Mutating a minibinder against bacterial S-methyl-5-thioribose-1-phosphate isomerase

The target is bacterial S-methyl-5-thioribose-1-phosphate isomerase: MGEHGVSHTVIADNTGGHLMQNGQVDIVIVGSDRTTFTGDVCNKIGTYLKALSAYDNKIPFMPHPSSTIDWDIEDGKNIPIEERNNEEVSMIRGKNKIGIIEEIQIVPDNTNVKNYAFDVTPSKFVTGIITERGVCAASKHQLQIYFLKR

The starting minibinder is: QYDAEKHARGIAAFLKALIAEDDDEDVDEAIEEFMKPLLDLIEGRRAYDSPFAVLFKVGKRRILIFF

Modelled complex:
């Protein structure tokens, strides 16, 4: 029951910009597979576009890292963007009308497919990084203070 | 599984901090109601190749989460 101030609605991923443009979003949260020590975010392909949408609409953009801060990488542009299995693009897995999980091809046979699975969002588009200890600004200085504090 | 719980705990901690500024003792209850559907959606994403996002309403805040 969402009457007590908590409810949720599932939407298509690429609907987010529309909601942002229409003033229906106060905060945007994404994951971060790799976060540089300067606050650049490497995450699922499409994250950069979401950051731009939030930035244009003045909405806080808040990545949550799934791994430790990468203290060896200063510039997110230097993160090699790995290609992943092409089937992530050419196939879709879902529950059919009778409740069985199946995998369905969604491009024509013999289609050339590329799967760039990640992109990089520069720290200037990051409002703050969500951690278990709280929120840290996306800068080298703040990340050093925040994670090296004992 | 492990990643899902870590991800959800980080978001919960952030929401607690954000909502605690409202001096509302219902914050823990709101977070508990938030956590279950979040975990269900994360687990569902693993079973389905659905490119979805979720708009949560937590108190007065509308929080858009991309997975």
């Amino acid at each position: 029951m969402g009457e007590h101030g908590v409810s949720h609605t599932v939407i298509a991923d690429n609907t987010g910009g529309h909601l942002m443009q229409n003033g229906q979003v106060d905060i945007v949260i994404v994951g971060s597979d790799r976060t540089t020590f300067t606050g650049d975010v490497c995450n699922k392909i499409g994250t950069y576009l979401k950051a731009l949408s939030a930035y244009d609409n003045k909405i806080p953009f808040m990545p949550h890292p799934s791994s430790t801060i990468d203290w060896d990488i200063e510039d997110g542009k230097n993160i090699p963007i790995e290609e992943r299995n092409n089937e992530e693009v050419s196939m879709i897995r879902g529950k059919n009308k009778i409740g069985i999980i199946e995998e369905i091809q969604i491009v024509p046979d013999n289609t050339n497919v590329k799967n760039y699975a990640f992109d990089v969002t520069p720290s200037k588009f990051v409002t703050g990084i969500i951690t278990e200890r709280g929120v840290c600004a996306a800068s080298k200085h703040q990340l050093q203070i925040y994670f090296l504090k004992r | 599984q492990y990643d899902a719980e870590k991800h959800a705990r980080g978001i919960a901690a952030f929401l607690k901090a954000l909502i605690a500024e409202d001096d509302d003792e219902d914050v823990d209850e709101a977070i508990e109601e938030f956590m279950k559907p979040l975990l269900d959606l994360i687990e569902g994403r693993r079973a389905y190749d659905s490119p979805f996002a979720v708009l949560f309403k937590v108190g007065k805040r509308r929080i858009l989460i991309f997975f």

All structures and effects described here come from computer predictions of the interface, not from measurements.

What do H7E and Y48H do to the starting design, our first reference? Binder His7 hydrogen-bonds to target His64, while Tyr48 rests against target Gly94, Lys95 and Ile101. Predicted stability hardly changes. Glu7 touches His64 without the hydrogen bond and His48 has no steady partner, suggesting that the lost contacts are dispensable.

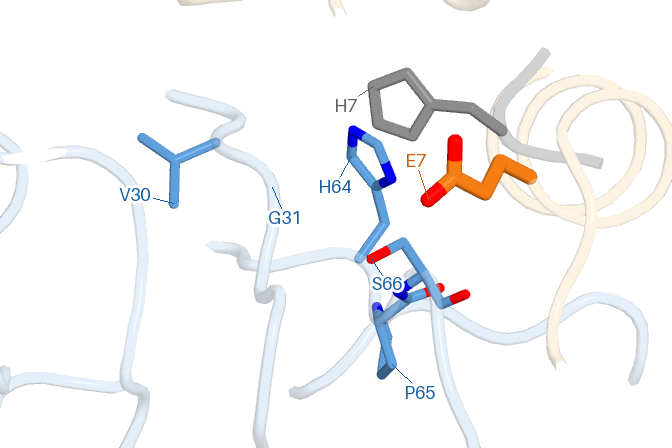
H7E near target His64 and Ser66, with the old side chain gray, the new one orange and target residues blue. Only one of the repeated predictions is pictured each time, with dashes for its possible hydrogen bonds; the text counts only contacts that most of the models share.

How about F56N with K57F, in the binder's first strand? Phe56 lies against target His8, and Lys57 pairs its backbone with target Ser7. The mutations are predicted to destabilize the complex. Neither new residue can be placed reliably, so contacts cannot explain why.

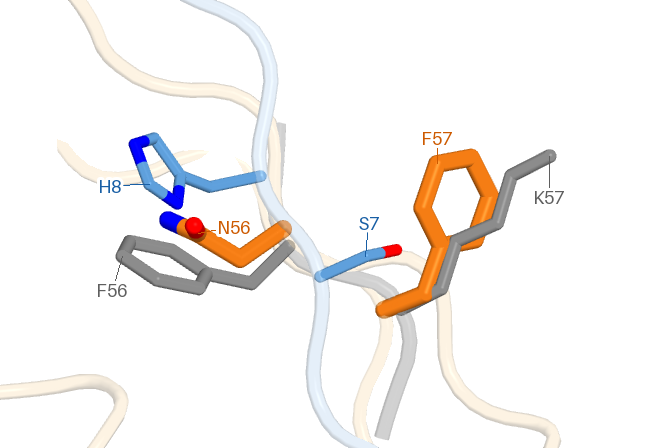
F56N and K57F beside target Ser7 and His8.

Does F66Y, in the second strand, matter? Phe66 touches target Asp13, Gly16, Met20, Val28, Val30 and Lys50. The complex is predicted to be about as stable. Tyr66 loses Gly16 and Met20 but keeps the others, so the extra hydroxyl seems tolerated.

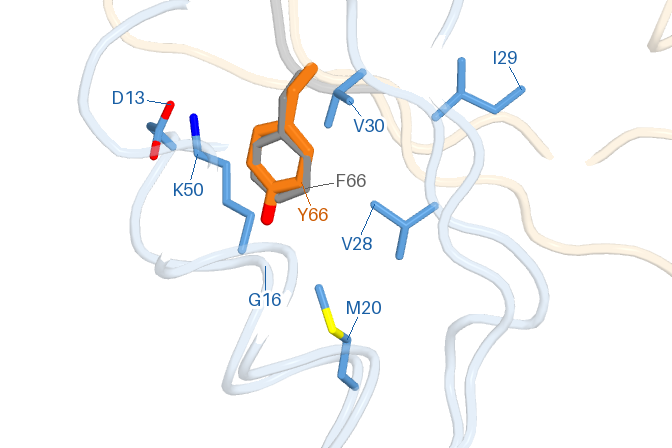
F66Y among target Asp13, Val28, Val30 and Lys50.

What happens with L18F and E33R? Leu18, in the first helix, contacts target Ile27; Glu33, in the second, has no steady partner. The predicted effect is neutral. Phe18 makes the same hydrophobic contact, and Arg33 only grazes target His4 and Val6.

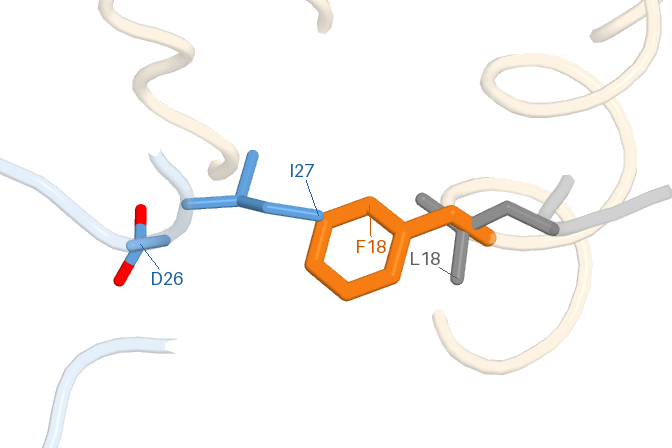
L18F beside target Asp26 and Ile27.

And G10T with F14M, in the first helix? Gly10 brushes target His64 and Ile130, while Phe14 covers target Ile27, Ile29, Met62, Ile130 and Val135. Modelled stability stays level. Thr10 meets target His64 and Thr131, perhaps offsetting Met14, which retains only Ile29 and Ile130.

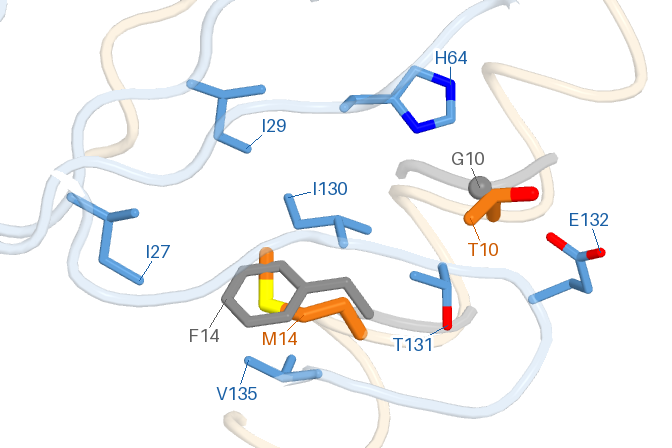
G10T and F14M near target Ile29, His64, Ile130 and Thr131.

What does P37I do? Pro37 sits in the second helix, against target His8. This mutation is predicted to stabilize the complex greatly, and the design becomes the reference. Ile37 still touches His8. Binder Ile11 gains target His64, but it also did so in neutral designs, so contacts explain little. Proline lacks the backbone NH that helices use for hydrogen bonding, and replacing it may steady the helix.

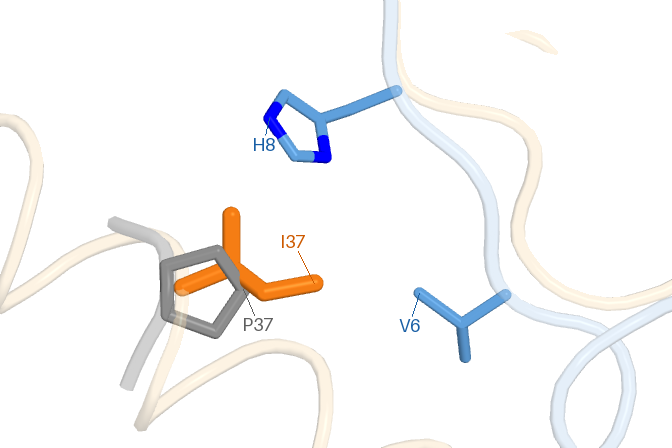
P37I beside target Val6 and His8.

What if L15V and A53T are added? Leu15, in the first helix, has no steady target contact; Ala53, in the first strand, touches target Ile11 and pairs with its backbone. Together they are predicted to stabilize the complex, and both enter the reference. Thr53 keeps the pairing and adds hydrogen bonds to target Asp13 and Lys50, while Val15 scarcely reaches target Ile29. A hydroxyl suited to those charged neighbors is a plausible cause, though neither mutation is tested alone.

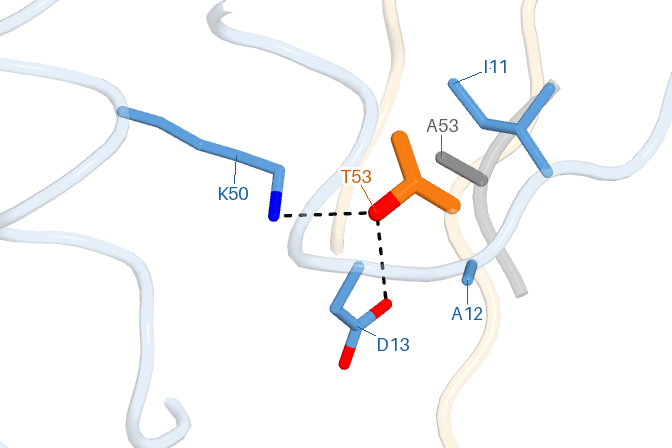
A53T with target Ile11, Asp13 and Lys50.

How do L55A and F66Y fare? Leu55 pairs its backbone with target Thr9, and Phe66 now touches target Asp13, Lys50 and the stretch from Lys44 to Thr47. Predicted stability is much the same, so neither is kept. Ala55 preserves the pairing, which needs no particular side chain, and Tyr66 adds a hydrogen bond to the backbone of target Ile45.

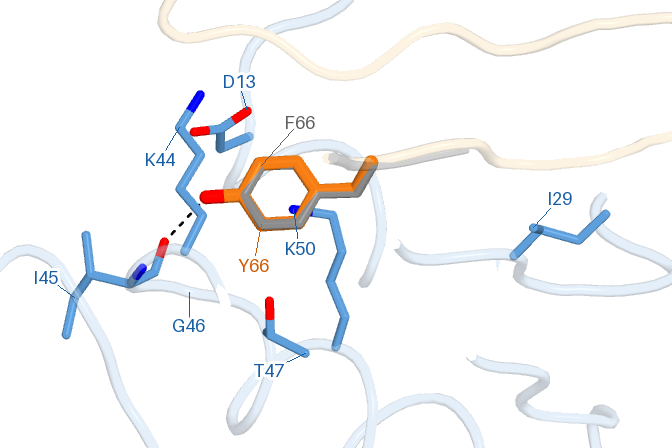
F66Y near target Lys44, Ile45, Thr47 and Lys50.

What about A30K with P51S? Ala30, in the second helix, skims target His4 and Val6, while loop residue Pro51 makes a backbone hydrogen bond with target Asp13. The pair is predicted to stabilize the complex and is carried forward. Lys30 lies against target Gly5 and Val6; Ser51 hydrogen-bonds to Asp13 and touches target Lys44. Lysine's longer reach or a less constrained loop could be responsible.

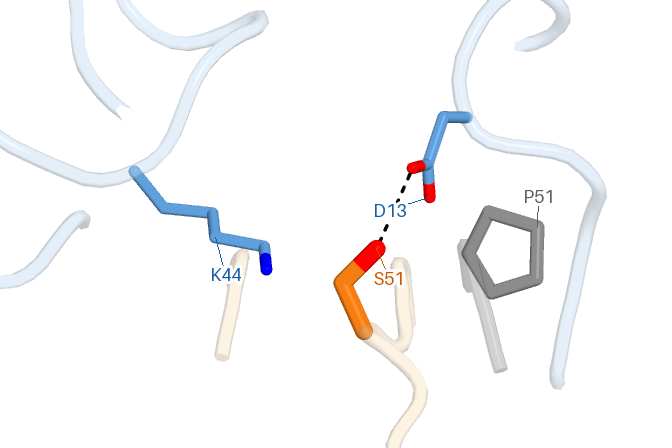
P51S beside target Asp13 and Lys44.

Do Q1H and D26L make a difference? Both binder positions lie in loops without steady target contacts. The prediction shows no real shift in stability. The new residues find no lasting partners either, which probably explains it.

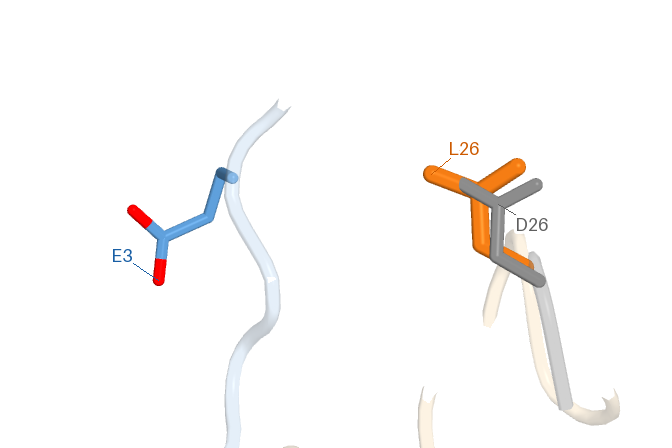
D26L shown with target Glu3.

What follows from G10L and S51Y? Gly10 lightly contacts target His64 and Ile130, and Ser51 engages target Asp13 and Lys44. The design is predicted to match the reference in stability. Leu10 reaches target Ile130, Thr131 and Glu132, but Tyr51 loses the Asp13 hydrogen bond and binder His7 loses its bond to His64. Gains and losses may cancel.

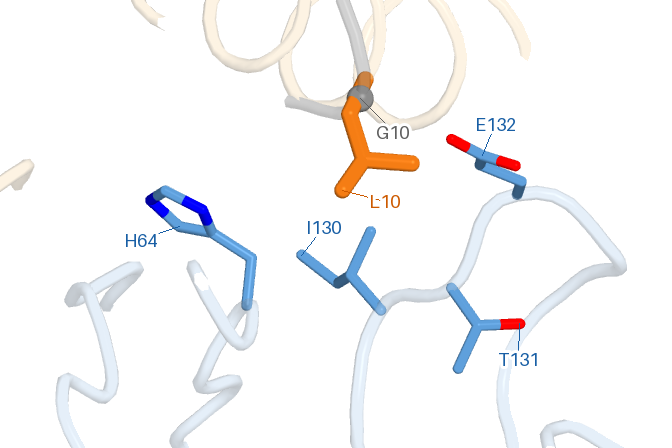
G10L near target His64, Ile130, Thr131 and Glu132.

How does the complex respond to F14R and L41M? Phe14 covers the hydrophobic patch around target Ile27, while Leu41, in the second helix, grazes target His8 and Val10. Computed stability holds steady. Arg14 keeps target Ile27, Met62 and Ile130, perhaps through its hydrocarbon stem, and Met41 remains peripheral.

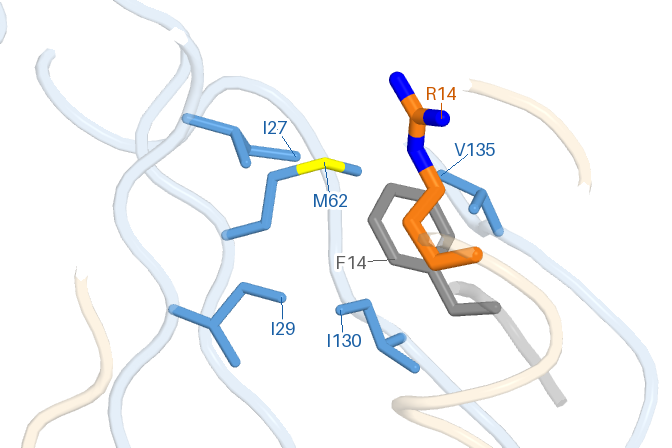
F14R among target Ile27, Ile29, Met62, Ile130 and Val135.

What does K57T change? Lys57 holds target Ser7 backbone to backbone. The mutation is predicted to neither stabilize nor destabilize the complex. Thr57, a residue well suited to strands, keeps that bond, suggesting that lysine itself is unnecessary.

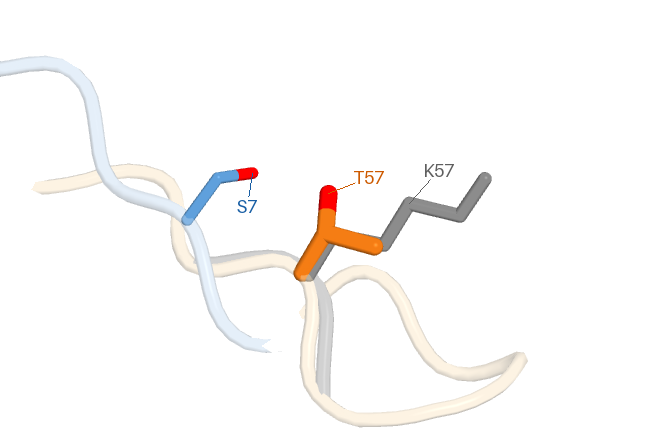
K57T beside target Ser7.

What of F56Y with F66I? Phe56 leans on target His8, and Phe66 on target Lys44 through Thr47 and Lys50. This combination is predicted to destabilize the complex. Tyr56 retains His8, while Ile66 gains target Val30 but loses Ile45, Gly46 and Thr47. Binder Lys30 and Ile37 also lose target Val6 and His8, respectively. Removing the ring at 66 may be costly, but F56Y could equally contribute.

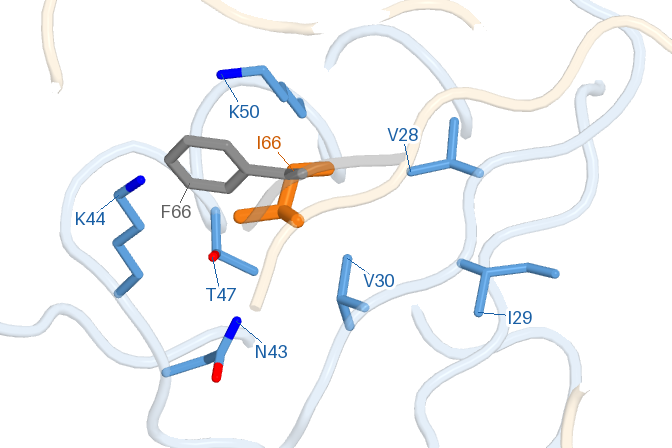
F66I near target Val30, Lys44, Thr47 and Lys50.

Where do F14L and R62F lead? Phe14 sits on its hydrophobic patch; Arg62, in the second strand, forms a salt bridge with target Asp26 and a hydrogen bond to target Gly23. Little changes in predicted stability. Leu14 keeps target Ile27, Met62 and Ile130. Phe62 gives up those polar interactions but preserves backbone pairing with target Asp26 and Ile27, which may matter more.

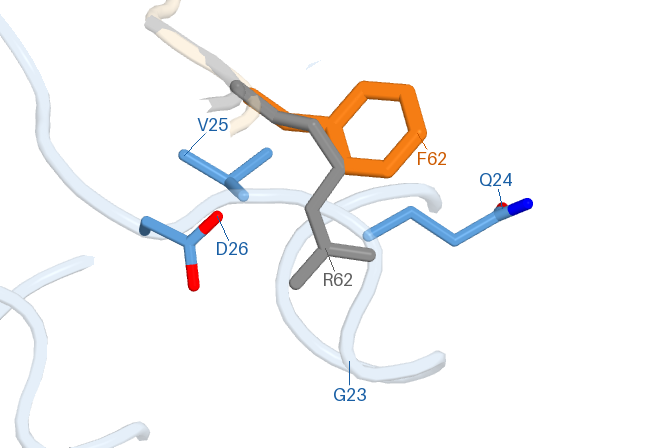
R62F beside target Gly23, Gln24 and Asp26.

What does F66Y do alone in this reference? Phe66 lies along target Lys44 through Thr47 and Lys50. The modelled complex is about equally stable. Tyr66 hydrogen-bonds to the backbone of target Ile45, possibly just repaying the cost of taking its hydroxyl out of water.

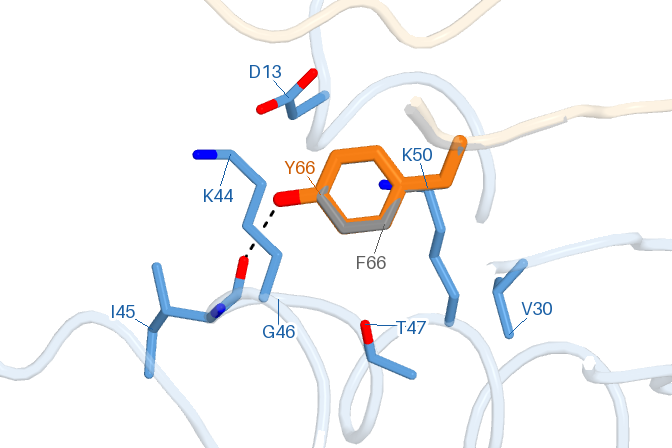
F66Y among target Val30, Lys44, Ile45 and Lys50.

The best design carries L15V, A30K, P37I, P51S and A53T, and is predicted to form a far more stable complex than the start, with a confidently modelled interface: QYDAEKHARGIAAFVKALIAEDDDEDVDEKIEEFMKILLDLIEGRRAYDSSFTVLFKVGKRRILIFF

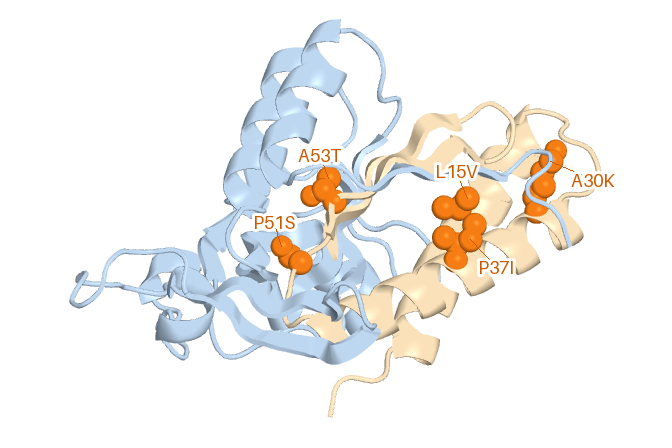
The final complex, with the target pale blue, the binder pale orange and mutated side chains as orange spheres.

The predictions favor a binder whose strands pair with the target's backbone: binder positions 53, 55 and 57 with target Ile11, Thr9 and Ser7, and positions 62, 64 and 66 with target Asp26, Ile27 and Ile29. On that framework, the clearest preference is isoleucine over proline at binder position 37, against target His8. Small hydroxyl-bearing residues at 51 and 53, near target Asp13, and lysine at 30, against target Val6, also appear favorable, although each arrives in a pair of mutations.

Binder position 14 covers a hydrophobic patch and accepts several side chains with substantial hydrocarbon, while 66 takes phenylalanine or tyrosine. The cautious choice is to keep Phe56 and an aromatic ring at 66, and to avoid phenylalanine at 57: both designs predicted to destabilize the complex change Phe56 along with one of those positions. Extra bulk at 10 or 18, and mutations in loops that miss the target, bring no predicted gain in the combinations tried.